# Design review: a minibinder against precorrin-2 dehydrogenase

The target is precorrin-2 dehydrogenase from Actinomycetes.

Target sequence: MSAPNDHEPGSPAYLAGLLLRNRDVLVVGAGHVAERRLRRLLEVGASVRVVAPEATKAIAALDEEGLVAWRARPFVDDDLDGAWYVIAATDSAEVNAAVASGAEARHTFCVRSDEAFGGSAWTPATYNVQDLTVAVIGNRDPQRSKAVREAIRQSLGDGS

Starting binder sequence: GKRTRRRVVTEKDDDDRDVLAIYYYDEDTGTTTVYLYYFDDDDDPDDYDAYLKVLVFDPNGNLISAKVYA

Modelled complex:
């Protein structure tokens, strides 16, 4: 017996704040998608590992300065050991699926940057207003979520 | 540790680009190291030019080292 499908207009995602300071976060991929994810991870003080054969100059610089730890090689399943949170951000759907599958086997939440329902977590865009972080999470309509987030920002100001 | 204190600030620069500034203060030397991570939150890959600057200041606030990764 199955429960009726919930027709509520809200998101299927449970909205949560993750306290990632000094917690191990694995990012698989080191291109521009990975760079966009790194901004917020660095801001909250996560201990970031990056695994990819090659990286942008920015990620390489972050690694040289010790702000991330980049391993310049392909992903292997054992890379998932110890991660509190996982981001699959490669140009390969096959690699991203392998990362998500390995994370699922470990009961570790994983964002798939290329396929929202292929992972187990969503990370919406955010902005900060003073000591608050604002995000809108919807149901796979990012233009609507962005429009609503901008309307909220204008009604609150941008934290100046 | 207790010899280095971390502080984080995010703001926009003149080109409306987000700048993440991470400050480390070394209590033993009195120096401050500032990591300035410039990133583009546009989805346009042709405009993507994220980079890092590393600045070191002595206890008097004088710049003693600057390194740019571009």

All structures and outcomes here are computed predictions, not measurements.

## The sheet face and its edges

The predicted affinity of the binder's Y35->I variant sinks below the baseline, meaning the best design so far, which here is the starting one. Y35, on strand 3, rests against target E65 and L67. With isoleucine, the binder has no reliable placement on the target, perhaps because the shorter, branched side chain cannot cover the surface that the ring does.

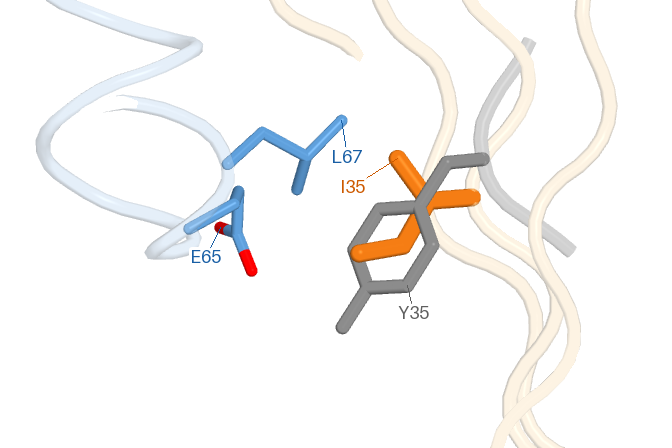
Y35->I near target E65 and L67, with the old side chain gray, the new one orange and target residues blue. Throughout, dashed lines are the polar contacts of just the one model drawn; only those that persist from model to model count as bonds in the text.

After D40->H + Y69->F, the binder is predicted to bind more loosely. Its loop residue D40 only grazes target R36, while Y69, on strand 5, lies against target A61, E64 and E65 and hydrogen bonds to E65. The variant's binding mode is uncertain. Phenylalanine lacks the hydroxyl for that bond, a plausible cost, though the two substitutions are not tested apart.

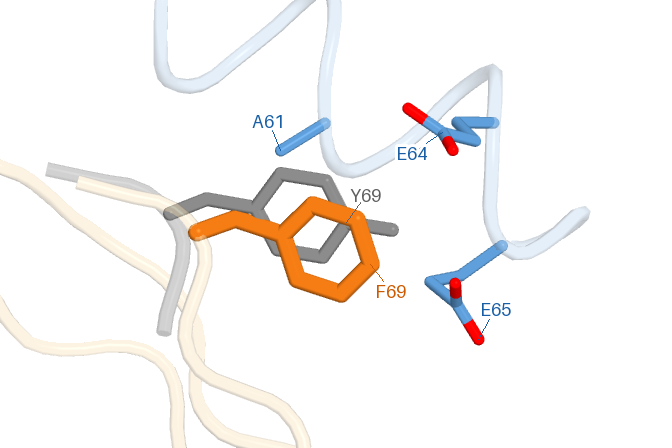
Y69->F beside target A61, E64 and E65.

D18->A + Y37->G is predicted to make a far poorer binder than the baseline. D18, on strand 2, forms a salt bridge with target R39, and Y37, on strand 3, covers target L42 and L62. No convincing complex emerges once both side chains are cut back. The lost charge, the lost hydrophobic cover and glycine's tendency to loosen a strand could all contribute.

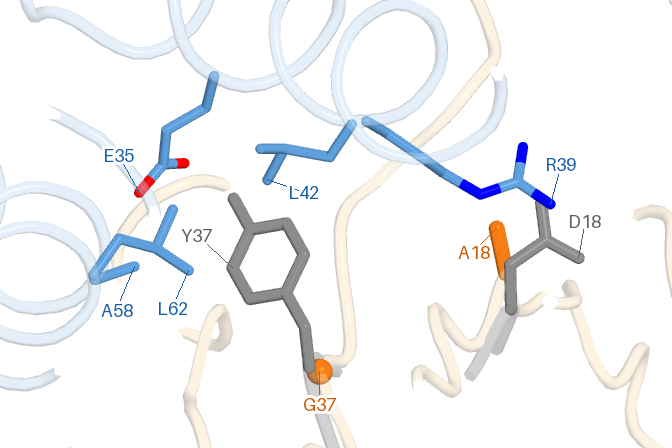
D18->A + Y37->G with target E35, R39, L42, A58 and L62.

## Around target R36 and R39

F39->Y in the binder is expected to raise affinity for the target. Either ring at this loop position leans on target R39, so the contacts do not explain the gain. Tyrosine may simply suit the charged surroundings better, keeping an aromatic face for the arginine while adding a polar edge. This variant becomes the baseline.

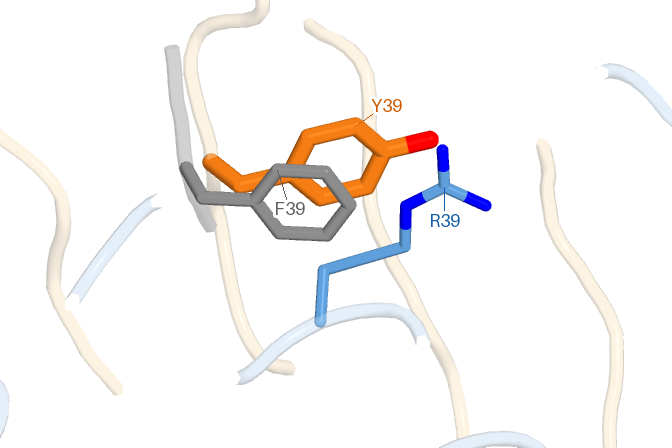
F39->Y next to target R39.

With L20->E + Y48->H, predicted binding deteriorates sharply versus the baseline. Binder L20, on strand 2, nestles among target R39, L42 and E43, whereas binder Y48 has no lasting contact. The variant cannot be placed with confidence. Glutamate is the likelier culprit, since it would put a negative charge beside a leucine and another acid, but it is not tested alone.

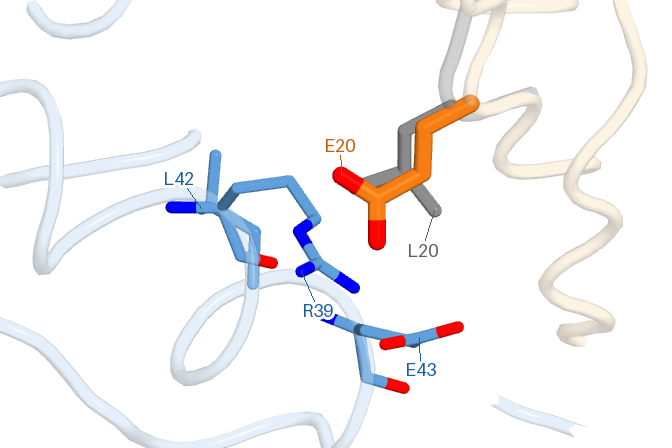
L20->E overlaid on the baseline's pose, with target R39, L42 and E43.

The E11->Y + D43->A variant's computed affinity rises above the baseline. Binder position 11 makes no steady contact before or after. D43 makes none either, but A43 forms a backbone hydrogen bond to target R36. Elsewhere, binder P45 settles against target H32, binder R6 bonds to the backbone of target L42, and binder D42 approaches the like-charged target E150, while binder T10 loses its hydrogen bond to target E43. Removing a charge may let the acidic loop reseat itself, although neither substitution can be credited separately. Both are carried forward.

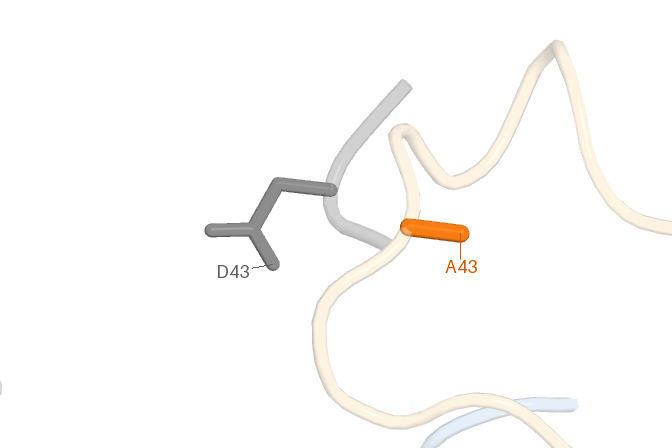
D43->A in the binder, with no target residue near enough to be drawn.

After D42->G, the binder is expected to hold the target less tightly. Removing an acid near target E150 might seem helpful, yet glycine makes no steady contact, and binder Y37 loses touch with target L42. Added flexibility in the loop may cost more than the relief from repulsion is worth.

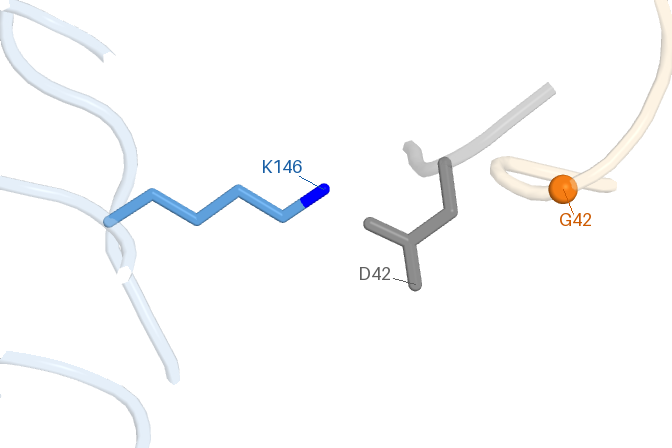
D42->G near target K146.

## The sheet against the helix bearing target E65

L52->Y + Y69->I is predicted to give a much poorer binder than the baseline. L52, on strand 4, fits against target A61, L62 and E65, and Y69 covers the adjoining part of that helix. The variant has no dependable bound pose. Tyrosine may crowd the leucine's space, while isoleucine gives up both a ring and the ability to hydrogen bond to target E65.

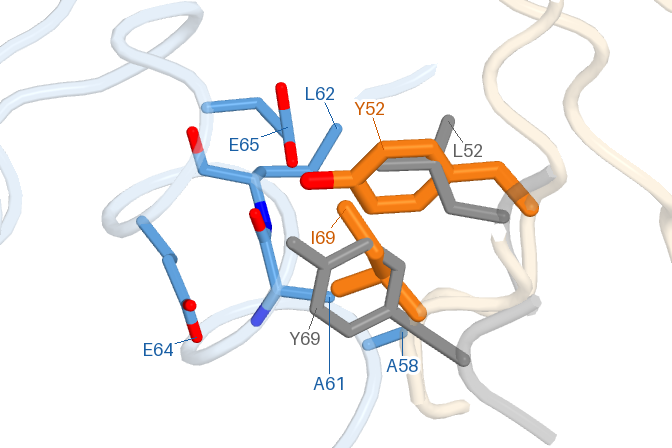
L52->Y + Y69->I overlaid on the baseline's pose, with target A58, A61, L62, E64 and E65.

L52->Y + V54->R in the binder is expected to lower affinity greatly. Both original side chains are compact, nonpolar and in contact with target E65. Arginine could in principle pair with that glutamate, but no credible complex is predicted. Strand 4 may lie too close to the helix for larger residues, though L52->Y never appears alone and its share is unknown.

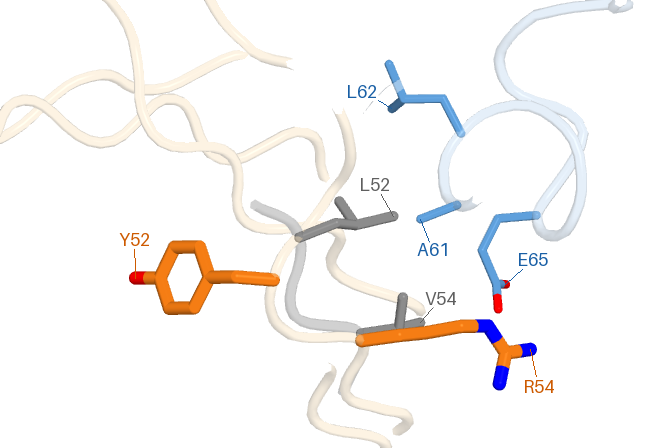
L52->Y + V54->R overlaid on the baseline's pose, with target A61, L62 and E65.

With Y35->R + Y69->F, modelled binding falls far below the baseline. The two binder tyrosines both touch target E65, with Y35 also reaching target L67 and Y69 supplying a hydrogen bond. The variant's placement is unresolved. A reasonable inference is that a positive charge near the glutamate cannot make up for losing one ring and the other's hydroxyl.

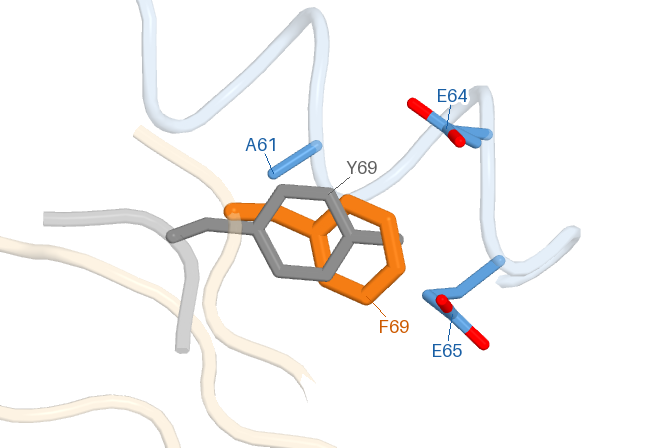
Y69->F overlaid on the baseline's pose, with target A61, E64 and E65.

The T10->Q + Y37->V variant's predicted affinity sinks far below the baseline. Binder T10 only brushes target E43 and N128, and glutamine gains a hydrogen bond to E43. However, where Y37 spans target R39, L42 and L62, valine reaches only L62. The binder shifts, bringing its R6 onto target R21 and its Y51 onto target K57 and A58. It loses the salt bridge from its D41 to target R39 and the backbone bond from its A43 to target R36. This suggests that the large ring helps set the orientation, though the glutamine may also play a part.

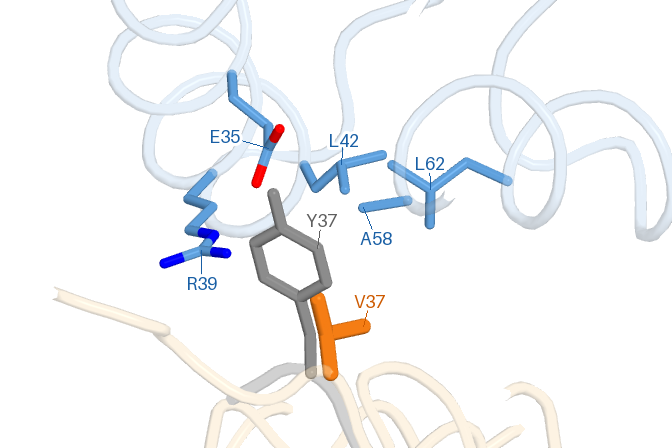
Y37->V with target E35, R39, L42, A58 and L62.

After Y69->I alone, the binder is predicted to bind far more loosely. Isoleucine still meets target A61 and E65, but the contact with target E64 and the hydrogen bond to E65 are gone. A branched nonpolar side chain appears insufficient here, and this substitution could by itself account for a large drop when paired with L52->Y.

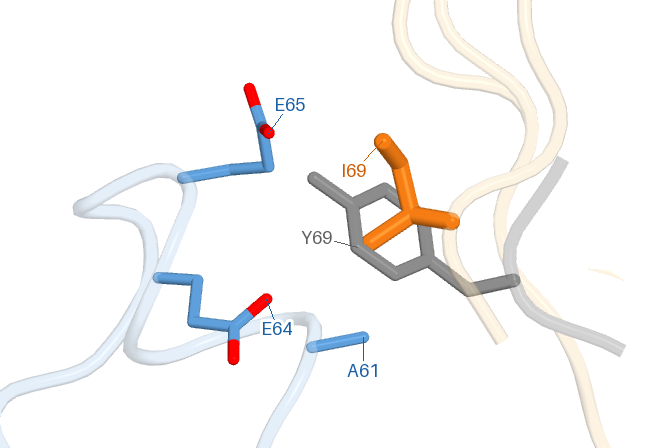
Y69->I beside target A61, E64 and E65.

## The acidic loop and the flanking strands

P45->Q + D49->L is predicted to yield a far weaker binder than the baseline. In the binder's loop, P45 sits on target H32 and R36, and D49 hydrogen bonds to target H32. The pair turns a nonpolar contact polar and a polar contact nonpolar, and no well-defined complex results. Either mismatch could be responsible.

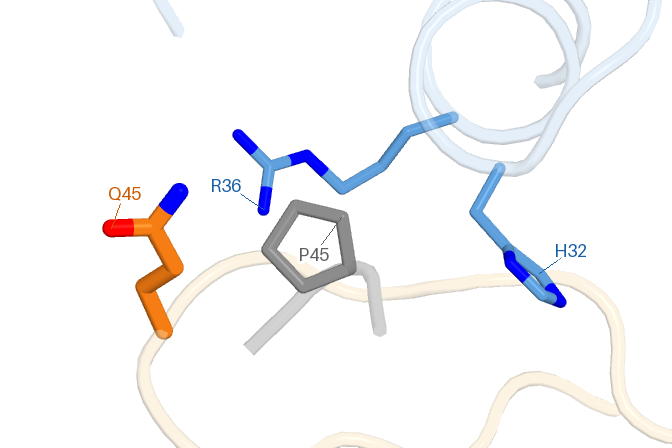
P45->Q overlaid on the baseline's pose, with target H32 and R36.

Y69->Q in the binder is expected to reduce affinity steeply. Glutamine keeps the contacts with target A61 and E65, including the hydrogen bond, but misses target E64, and binder Y37 slips off target L42. Read alongside Y69->I, this suggests that the hydrogen bond is not enough and that the broad ring reaching E64 matters.

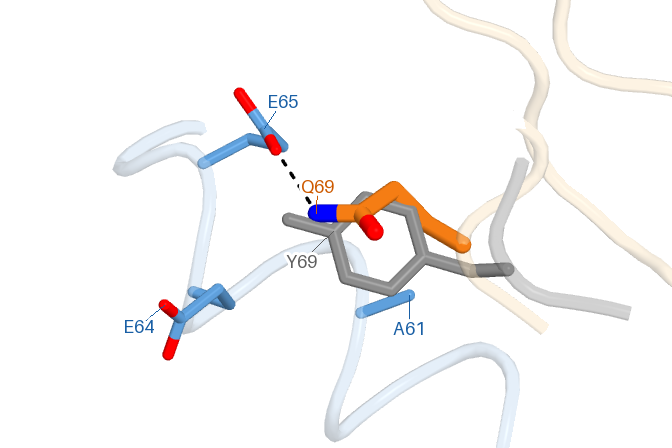
Y69->Q beside target A61, E64 and E65.

With I22->D + D41->Q, computed binding deteriorates severely versus the baseline. Binder I22, on strand 2, lightly touches target L42, and binder D41 forms a salt bridge with target R39. The variant finds no reliable position. It would both place a charge near a leucine and neutralize the arginine's partner, two possible costs that cannot be separated.

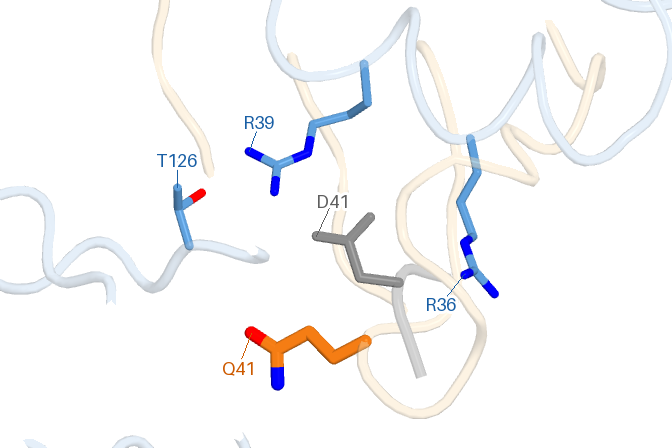
D41->Q overlaid on the baseline's pose, with target R36, R39 and T126.

The R6->K + D42->L variant's modelled affinity drops far below the baseline. Binder R6 hydrogen bonds to the backbone of target L42, and binder D42 lies near target E150. With both replaced, the bound arrangement is uncertain. Lysine may not reproduce arginine's bonding geometry, and, as with D42->G, the loop may need its aspartate despite the nearby like charge.

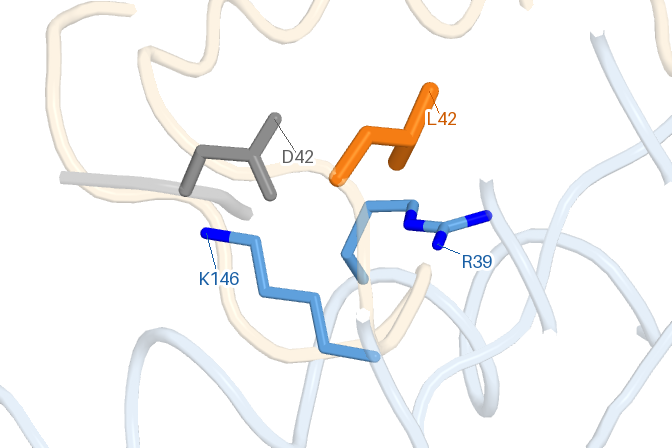
D42->L overlaid on the baseline's pose, with target R39 and K146.

After P45->W, the binder is expected to bind more weakly. Tryptophan reaches target V33 but gives up proline's contacts with target H32 and R36. Its large, rigid ring may be unable to sit against all three at once.

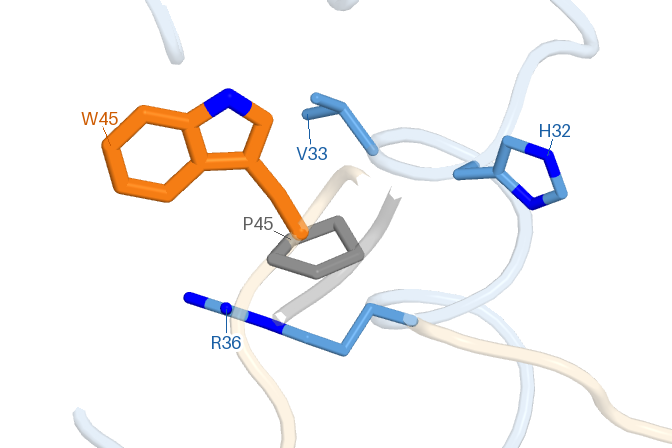
P45->W with target H32, V33 and R36.

A43->Y + V54->N is predicted to make a poorer binder than the baseline. Asparagine stays against target E65 and adds a hydrogen bond to it, and binder L52 gains contact with target L67. In the loop, however, Y43 only skims target R36, without alanine's backbone bond, and binder P45 also loses that arginine. The loop's losses may outweigh the new contacts, or asparagine may suit the strand less well than valine.

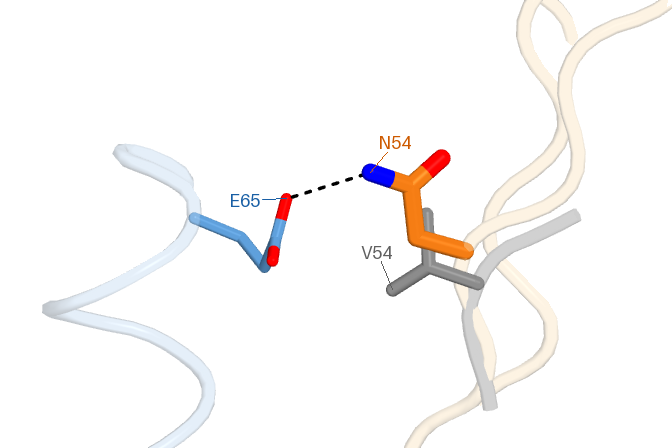
V54->N next to target E65.

V8->A + P45->L in the binder is expected to raise affinity for the target. Alanine, on strand 1, keeps valine's contact with target E43. Leucine retains target H32 and R36 and adds V33, covering what proline and tryptophan each reach only in part. Binder R5 takes over from R6 in bonding to the backbone of target L42 and also bonds to that of target E43, though it comes near the like-charged target R21. Leucine's fuller fit is an attractive explanation, but the change on strand 1 may contribute too. Both substitutions are kept.

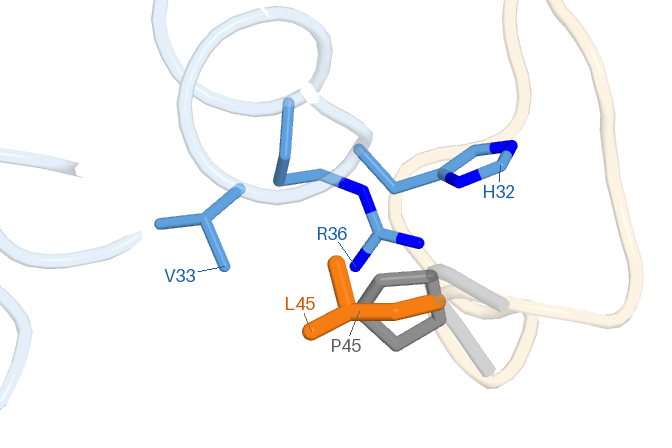
P45->L with target H32, V33 and R36.

## The whole interface

The best design overall carries V8->A + E11->Y + F39->Y + D43->A + P45->L. It is predicted to bind far better than the start, and its interface is modelled with confidence.

Final binder sequence: GKRTRRRAVTYKDDDDRDVLAIYYYDEDTGTTTVYLYYYDDDADLDDYDAYLKVLVFDPNGNLISAKVYA

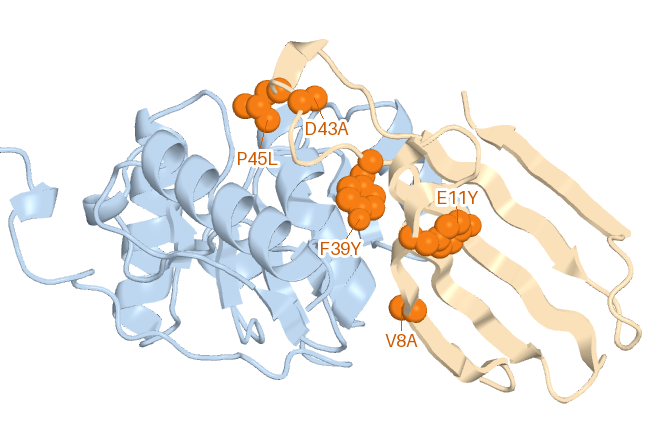
The final complex, with the target pale blue, the binder pale orange and side chains that differ from the start as orange spheres.

On the binder's sheet, the predictions favor tyrosines supported by compact nonpolar residues. Y37 spans target R39, L42 and L62, Y35 covers target E65 and L67, and Y69 lies along target A61, E64 and E65. Single substitutions support the choice at positions 35 and 69. The case for binder Y37, L20, L52 and V54 rests on paired changes.

In the binder's loop, they favor tyrosine at 39 and an acid at 41 for target R39, a small residue at 43 whose backbone can reach target R36, and a medium-sized nonpolar side chain at 45 for target H32, V33 and R36. Binder D49, which bonds to target H32, seems worth keeping. So does binder D42, which in the final design makes a backbone hydrogen bond to target K146.

The predictions argue against shrinking the sheet's tyrosines, adding charge or bulk to its nonpolar contacts, and putting glycine at binder position 42 or large rings at 43 and 45. Although this target surface is rich in charged residues, variants that keep or gain a hydrogen bond while giving up established packing on target R36, L42 or E64 are expected to bind less well.